# Fitting a nanobody around a phenylalanine

A phenylalanine near the end of a helix is the landmark of this binding site. Leucines, alanines and an isoleucine extend a hydrophobic surface beside it, bordered by glutamates and lysines. The target is a helix-turn-helix protein from Labrenzia sp. THAF35, possibly just one domain of it, and the binder is a nanobody of 116 residues. None of these binders has been made or assayed, so all structures and outcomes are computed predictions.

Target sequence: MEWHERLERKRLEKGISGAELGRLSGIKYDNVMKYLRGKVEKPRGDTLSRLASALGTTEKFLLYGDIEQTNGAATVNYDRATAAEFIKTSSQAYDQKVYNEAFDLTLELQKTFAKESLVGREDFQKALLLIYEAKLKNRT

Starting nanobody: EVQLVESGGGQVETGGSLRLSCQASGSISRFDFMAWFRQRPGKEREFVATIVIISNYPTYGSSVKGRFTISRDNAKSTVYLQMNSLKPEDTAVYYCYAYRKGRSSWGQGTQVTVSS

Numbering runs sequentially along each chain and follows no antibody scheme. In the starting model, target Phe113 is surrounded by the binder's Phe33 in CDR1, Thr50 in CDR2, and Phe37 and Phe47 in the framework. Further along CDR2, Val52, Ile54 and Tyr57 meet the target between Lys126 and Lys135, while Tyr99 in CDR3 hydrogen-bonds to target Glu108. Each candidate is built from and compared with the working design, meaning the best one so far.

## 1. Candidate I54K

Variant I54K gives a predicted loss of affinity. Binder Ile54 rests against target Ala134 and Lys135, and with lysine there the model finds no reliable binding arrangement. A likely reason is that a branched hydrocarbon gives way to a positive charge beside another lysine. Ile54 stays.

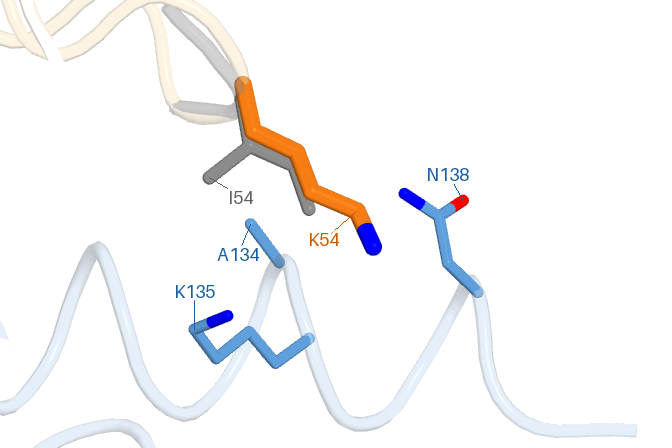
I54K is laid onto the earlier design's pose, with the old side chain gray, the new one orange, and target Ala134, Lys135 and Asn138 blue. Each close-up shows one of several predicted models, with close polar atoms joined by dashes; the text counts only contacts that most of the models share.

## 2. Candidate Y97H

For Y97H, the predicted binding outlook is likely neutral. Tyr97 in the binder's CDR3 only grazes target Thr112, and histidine does the same. Neither ring seems to contribute much in this setting, and the working design is unchanged.

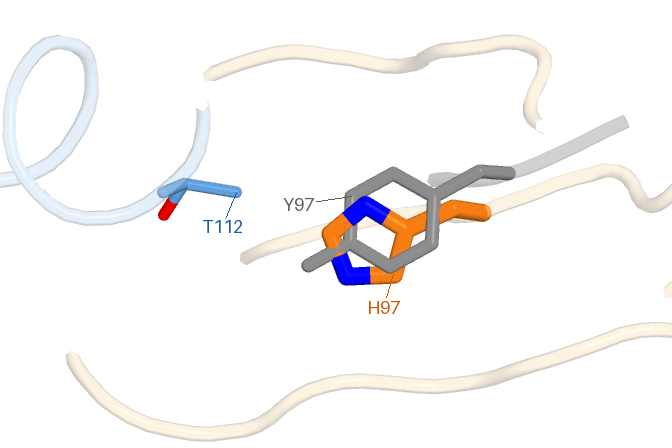
Y97H is shown beside target Thr112.

## 3. Candidate D32L/I54F/Y97A

When D32L/I54F/Y97A is evaluated for binding, the computed call is unfavorable. The mutations replace binder Asp32 against target Leu105, Ile54 against Ala134 and Lys135, and Tyr97 near Thr112. The variant has no dependable pose, so its new contacts are unknown and no single mutation can be blamed. All three are dropped.

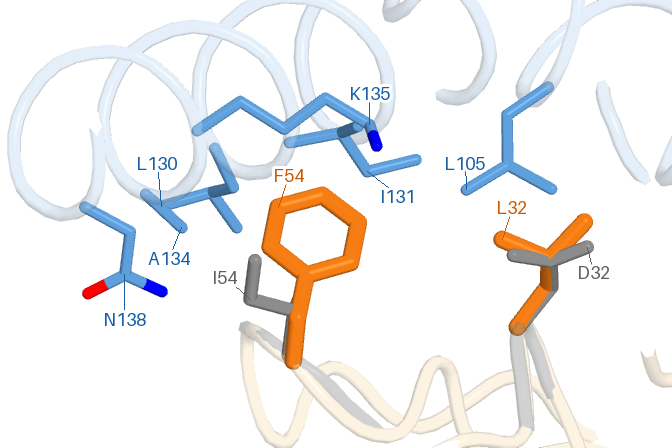
I54F and D32L are laid onto the earlier design's pose, near target Leu105, Ile131, Ala134 and Lys135.

## 4. Candidate S104R

In the S104R variant, the binder's hold on the target is predicted to be stronger. Ser104 in CDR3 has no consistent partner, whereas arginine forms a salt bridge with target Glu108. Its length and positive charge presumably let it engage a carboxylate that serine cannot reach. S104R enters the working design.

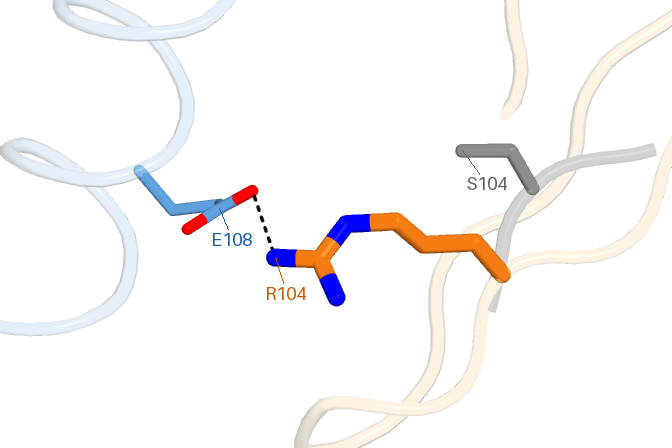
S104R is shown with target Glu108.

## 5. Candidate T59V

I'd call T59V neutral for predicted binding. Thr59 in the binder's CDR2 lies against Ser117 in a target loop, and valine only brushes that residue. The swap trades a hydroxyl for a methyl while keeping the branched shape, which may be why so little changes. It is not adopted.

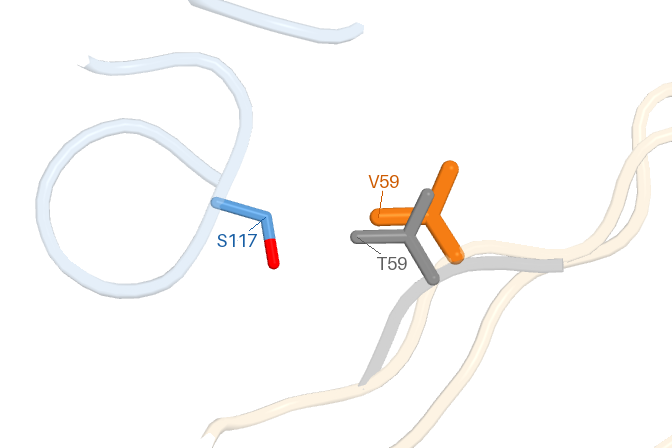
T59V is shown next to target Ser117.

## 6. Candidate D32P/F33Q/Y99F

Against the target, the D32P/F33Q/Y99F form is predicted to perform far worse than the working design. All three original binder residues touch target Leu105. Tyr99 also meets Glu108, and Phe33 covers Glu108, Leu109 and Phe113.

No credible complex emerges for the variant. Proline restricts the backbone, glutamine brings a polar amide to a largely hydrophobic patch, and phenylalanine lacks tyrosine's hydroxyl. Any of these could contribute, and none is kept.

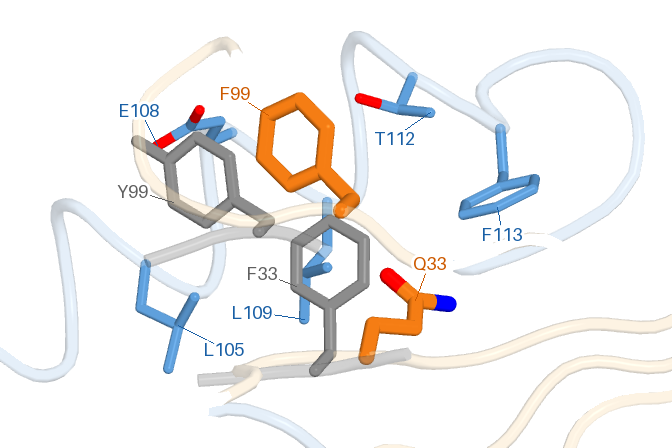
F33Q and Y99F are shown with target Leu105, Glu108, Leu109, Thr112 and Phe113.

## 7. Candidate Y99D

Variant Y99D lowers the predicted affinity. Binder Tyr99 leans on target Leu105 and Glu108, while the aspartate variant cannot be placed with confidence. Losing the ring probably costs packing, and a carboxylate near Glu108 could add repulsion. The working design keeps its tyrosine.

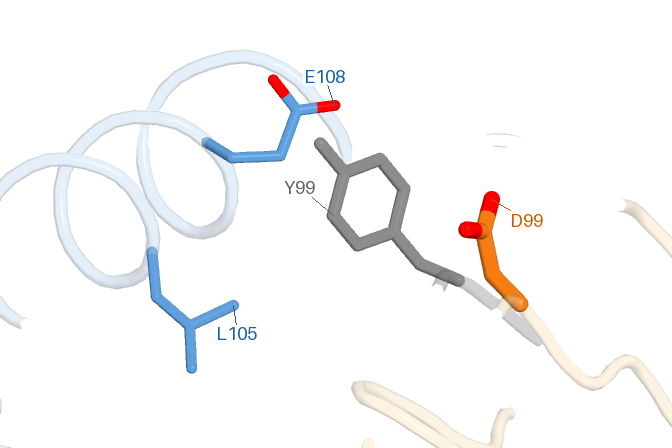
Y99D is shown beside target Leu105 and Glu108.

## 8. Candidate S55V/Y57I/Y99R

The modelled binding outlook for S55V/Y57I/Y99R is likely negative. In the working design, binder Ser55 contacts target Leu130, Tyr57 spans Lys126, Ala127 and Leu130, and Tyr99 meets Leu105 and Glu108. Arginine might seem a good match for Glu108, but there is no trustworthy pose to show such a pairing. Removing two aromatic rings may cost too much surface, though the effects cannot be separated. The candidate is set aside.

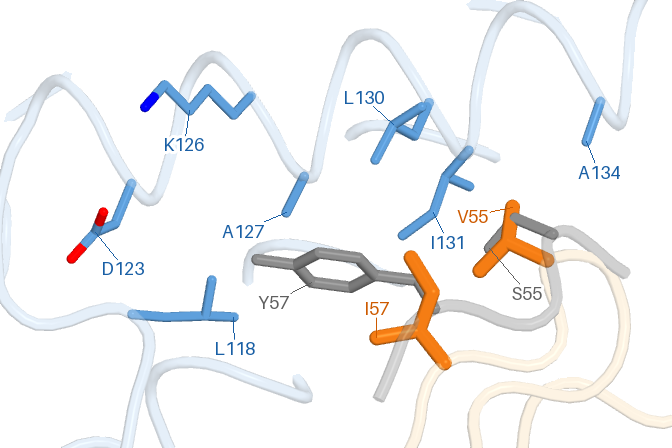
S55V and Y57I are shown with target residues including Lys126, Ala127 and Leu130.

## 9. Candidate F33M/T59V/Y97H

Assessed for its effect on binding, F33M/T59V/Y97H receives a favorable prediction. Binder Met33 retains the target partners of Phe33: Leu105, Glu108, Leu109 and Phe113. Position 59 shifts from target Ser117 to Leu109, Ala114 and Leu118, nonpolar neighbors that suit valine. His97 sits against target Phe113, where Tyr97 only skims Glu108. Elsewhere, the backbone of binder Tyr60 gains a hydrogen bond to target Ser117, and binder Phe47 loses contact with Glu116.

Recall that T59V and Y97H each look neutral alone. Flexible methionine may let the surfaces settle differently, but F33M is not tested by itself, so the credit belongs to the combination. All three join S104R in the working design.

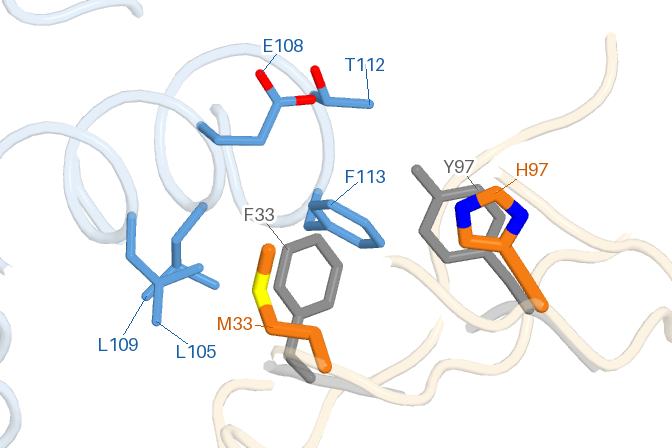
F33M and Y97H are shown with target Leu105, Glu108, Leu109, Thr112 and Phe113.

## 10. Candidate Y57N

With Y57N, the binder's hold is expected to be much weaker. Binder Tyr57 bridges target Leu109, Ala127 and Leu130, while asparagine makes no lasting contact. The losses spread: binder Met33 leaves target Glu108, Val59 leaves Leu109, and the hydrogen bond from Tyr60 to Ser117 disappears. This suggests that the large ring both covers hydrophobic surface and helps seat the rest of the binder. Tyr57 is retained.

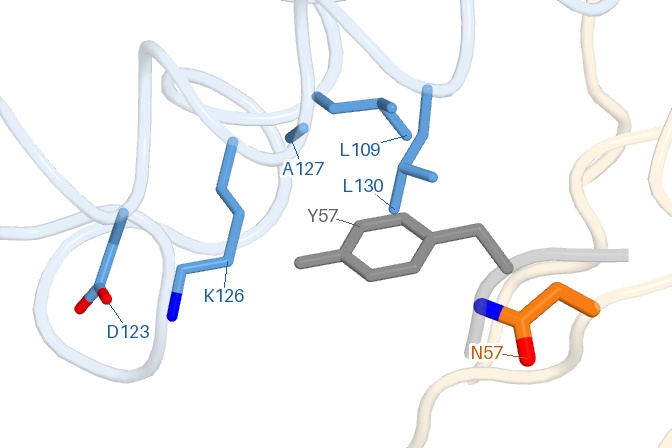
Y57N is shown with target Leu109, Asp123, Lys126, Ala127 and Leu130.

## 11. Candidate D32S/T50Q/Y99F

I'd call D32S/T50Q/Y99F a heavy loser for predicted binding. Binder Asp32 touches target Leu105, Thr50 touches Phe113, and Tyr99 now reaches both of these as well as Glu108. The variant yields no convincing arrangement. A longer, polar glutamine may fit poorly beside Phe113, although the other mutations could matter as much. The working design stands.

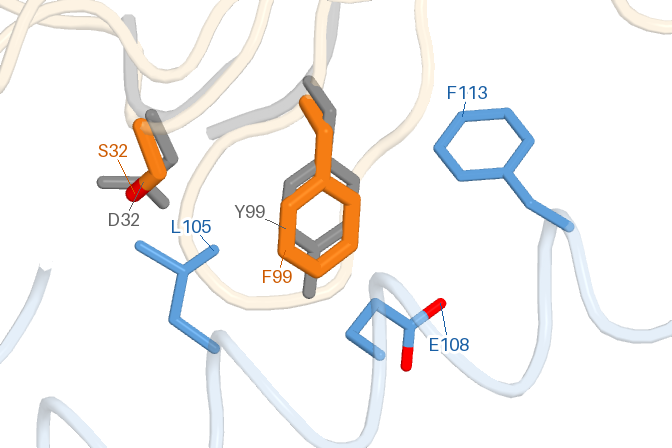
Y99F and D32S are shown near target Leu105, Glu108 and Phe113.

## 12. Candidate V52F/Y99F/R104K

The V52F/Y99F/R104K form performs far worse in the prediction than the working design. Binder Val52 nestles against target Leu109 and Ile131, while Tyr99 and Arg104 both engage Glu108. The variant's placement is too uncertain to assign contacts. Phenylalanine may be too bulky at position 52, and lysine keeps arginine's charge without its reach or hydrogen-bonding geometry, but neither explanation is isolated. Nothing is carried forward.

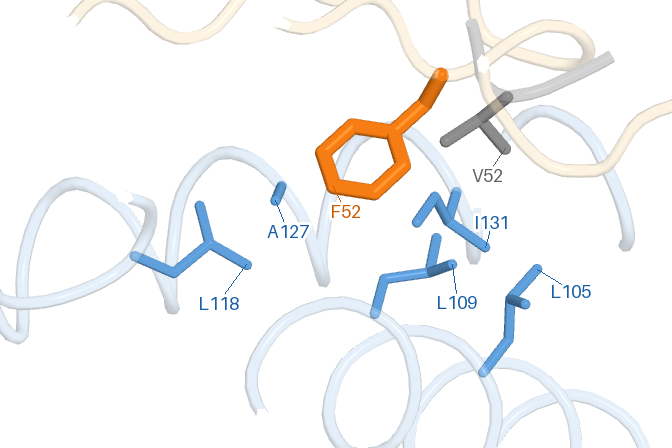
V52F is shown among target Leu105, Leu109, Leu118, Ala127 and Ile131.

## 13. Candidate I54Q/S55L/Y99W

Variant I54Q/S55L/Y99W brings a large drop in predicted affinity. Binder Gln54 only grazes target Ala134, Lys135 and Asn138, against which isoleucine sits firmly. Leu55 makes fuller contact than serine with target Leu130, Ile131 and Ala134. Trp99 keeps target Leu105 and Glu108 but exchanges Phe113 for the target's Asp104.

A salt bridge also appears between binder Lys101 and target Glu101. Meanwhile, binder Val52, Tyr57 and Val59 lose target Ile131, Ala127 and Leu109, respectively. The new contacts apparently cannot repay the disturbed hydrophobic packing, and the candidate is discarded.

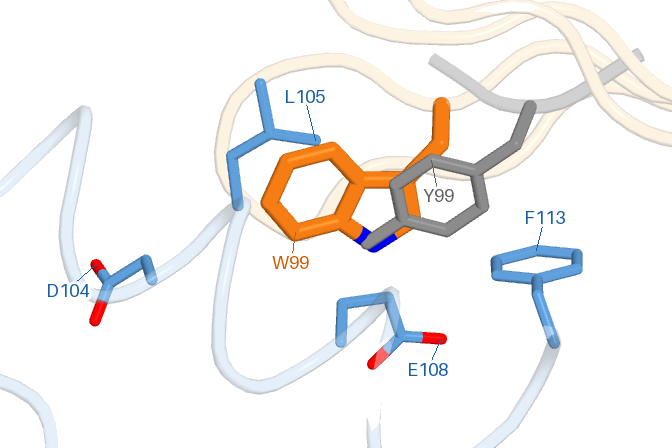
Y99W is shown with target Asp104, Leu105, Glu108 and Phe113.

## 14. Candidate T50A/Y99D/R104Y

For T50A/Y99D/R104Y, the computed binding outlook is strongly negative. Binder Thr50 and Tyr99 both touch target Phe113, and Arg104 pairs with Glu108. No reliable complex is found after the changes. Chemically, they leave less side chain to cover Phe113, remove the positive partner of Glu108 and introduce a negative charge nearby. These plausibly add up, and the working design remains as it is.

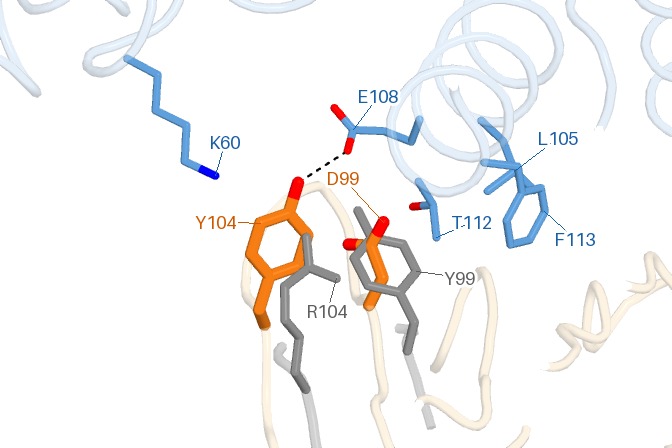
R104Y and Y99D are shown with target residues including Leu105, Glu108, Thr112 and Phe113.

## 15. Candidate T50R

When T50R is evaluated for binding, the prediction is highly unfavorable. Compact binder Thr50 lines the pocket that receives target Phe113, and with arginine the model settles on no clear pose. A long, charged side chain probably cannot be accommodated there. The glutamine and alanine candidates are also consistent with a preference for threonine's size and shape, though both carry other mutations. Thr50 stays.

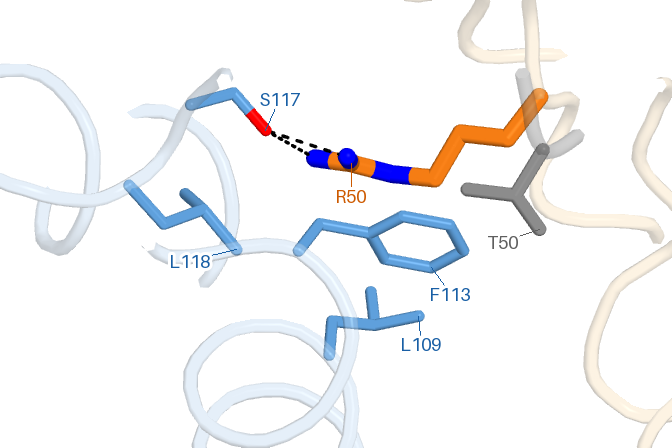
T50R is shown with target Leu109, Phe113, Ser117 and Leu118.

## 16. Candidate S55A

In the S55A variant, the binder's modelled hold is stronger. Serine and alanine at this CDR2 position both make only light contact with target Leu130, Ile131 and Ala134, so the contacts do not explain the gain. Shedding a hydroxyl beside nonpolar residues may lower the cost of displacing water. S55A is kept.

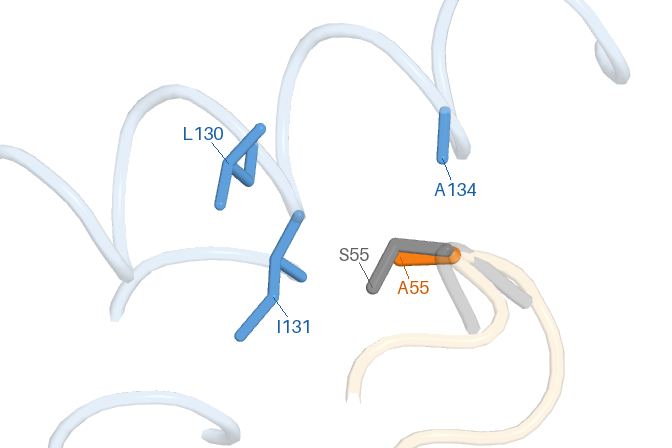
S55A is shown beside target Leu130, Ile131 and Ala134.

## The resulting design

The best design overall carries F33M/S55A/T59V/Y97H/S104R. It is predicted to bind far better than the starting nanobody, with moderate confidence in the modelled interface.

Final nanobody: EVQLVESGGGQVETGGSLRLSCQASGSISRFDMMAWFRQRPGKEREFVATIVIIANYPVYGSSVKGRFTISRDNAKSTVYLQMNSLKPEDTAVYYCHAYRKGRRSWGQGTQVTVSS

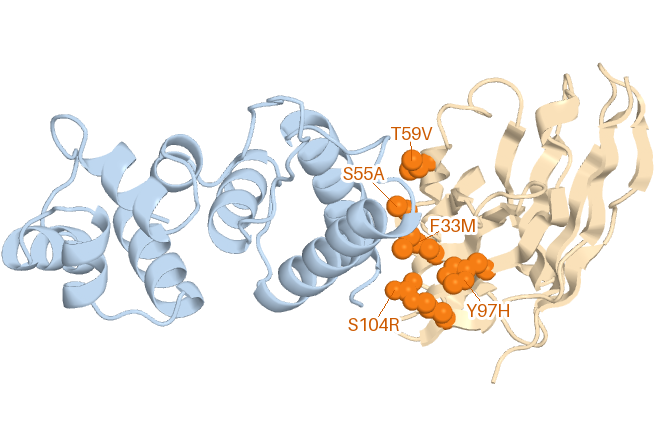
The whole final complex is shown with the target pale blue, the binder pale orange, and the side chains that differ from the start as orange spheres.

## What this target wants from a binder

The predictions favor a snug, largely nonpolar enclosure for target Phe113, formed by binder Met33, Ala35, Phe37, Phe47, Thr50 and His97. Nearby, binder Val59 meets target Leu109 and Ala114, while the Tyr60 backbone and Ser62 hydrogen-bond to target Ser117 and Glu116, respectively. Met33, Val59 and His97 are supported as a set.

Toward the target helix bearing Leu130, the favored CDR2 has an aromatic ring at 57, a small alanine at 55, and branched hydrophobic residues at 54 and, on weaker evidence, 52. At target Glu108, the models favor a long, positive arginine at binder position 104, with Tyr99 packing alongside. Every candidate that replaces Tyr99 or Asp32 fares worse, although only Y99D is tested alone.

The predictions argue against arginine at binder position 50, lysine at 54, a short polar residue at 57 and an acid at 99. In general, they favor charge where it has an opposite partner, and they give little reason to add contacts at the expense of the central hydrophobic fit.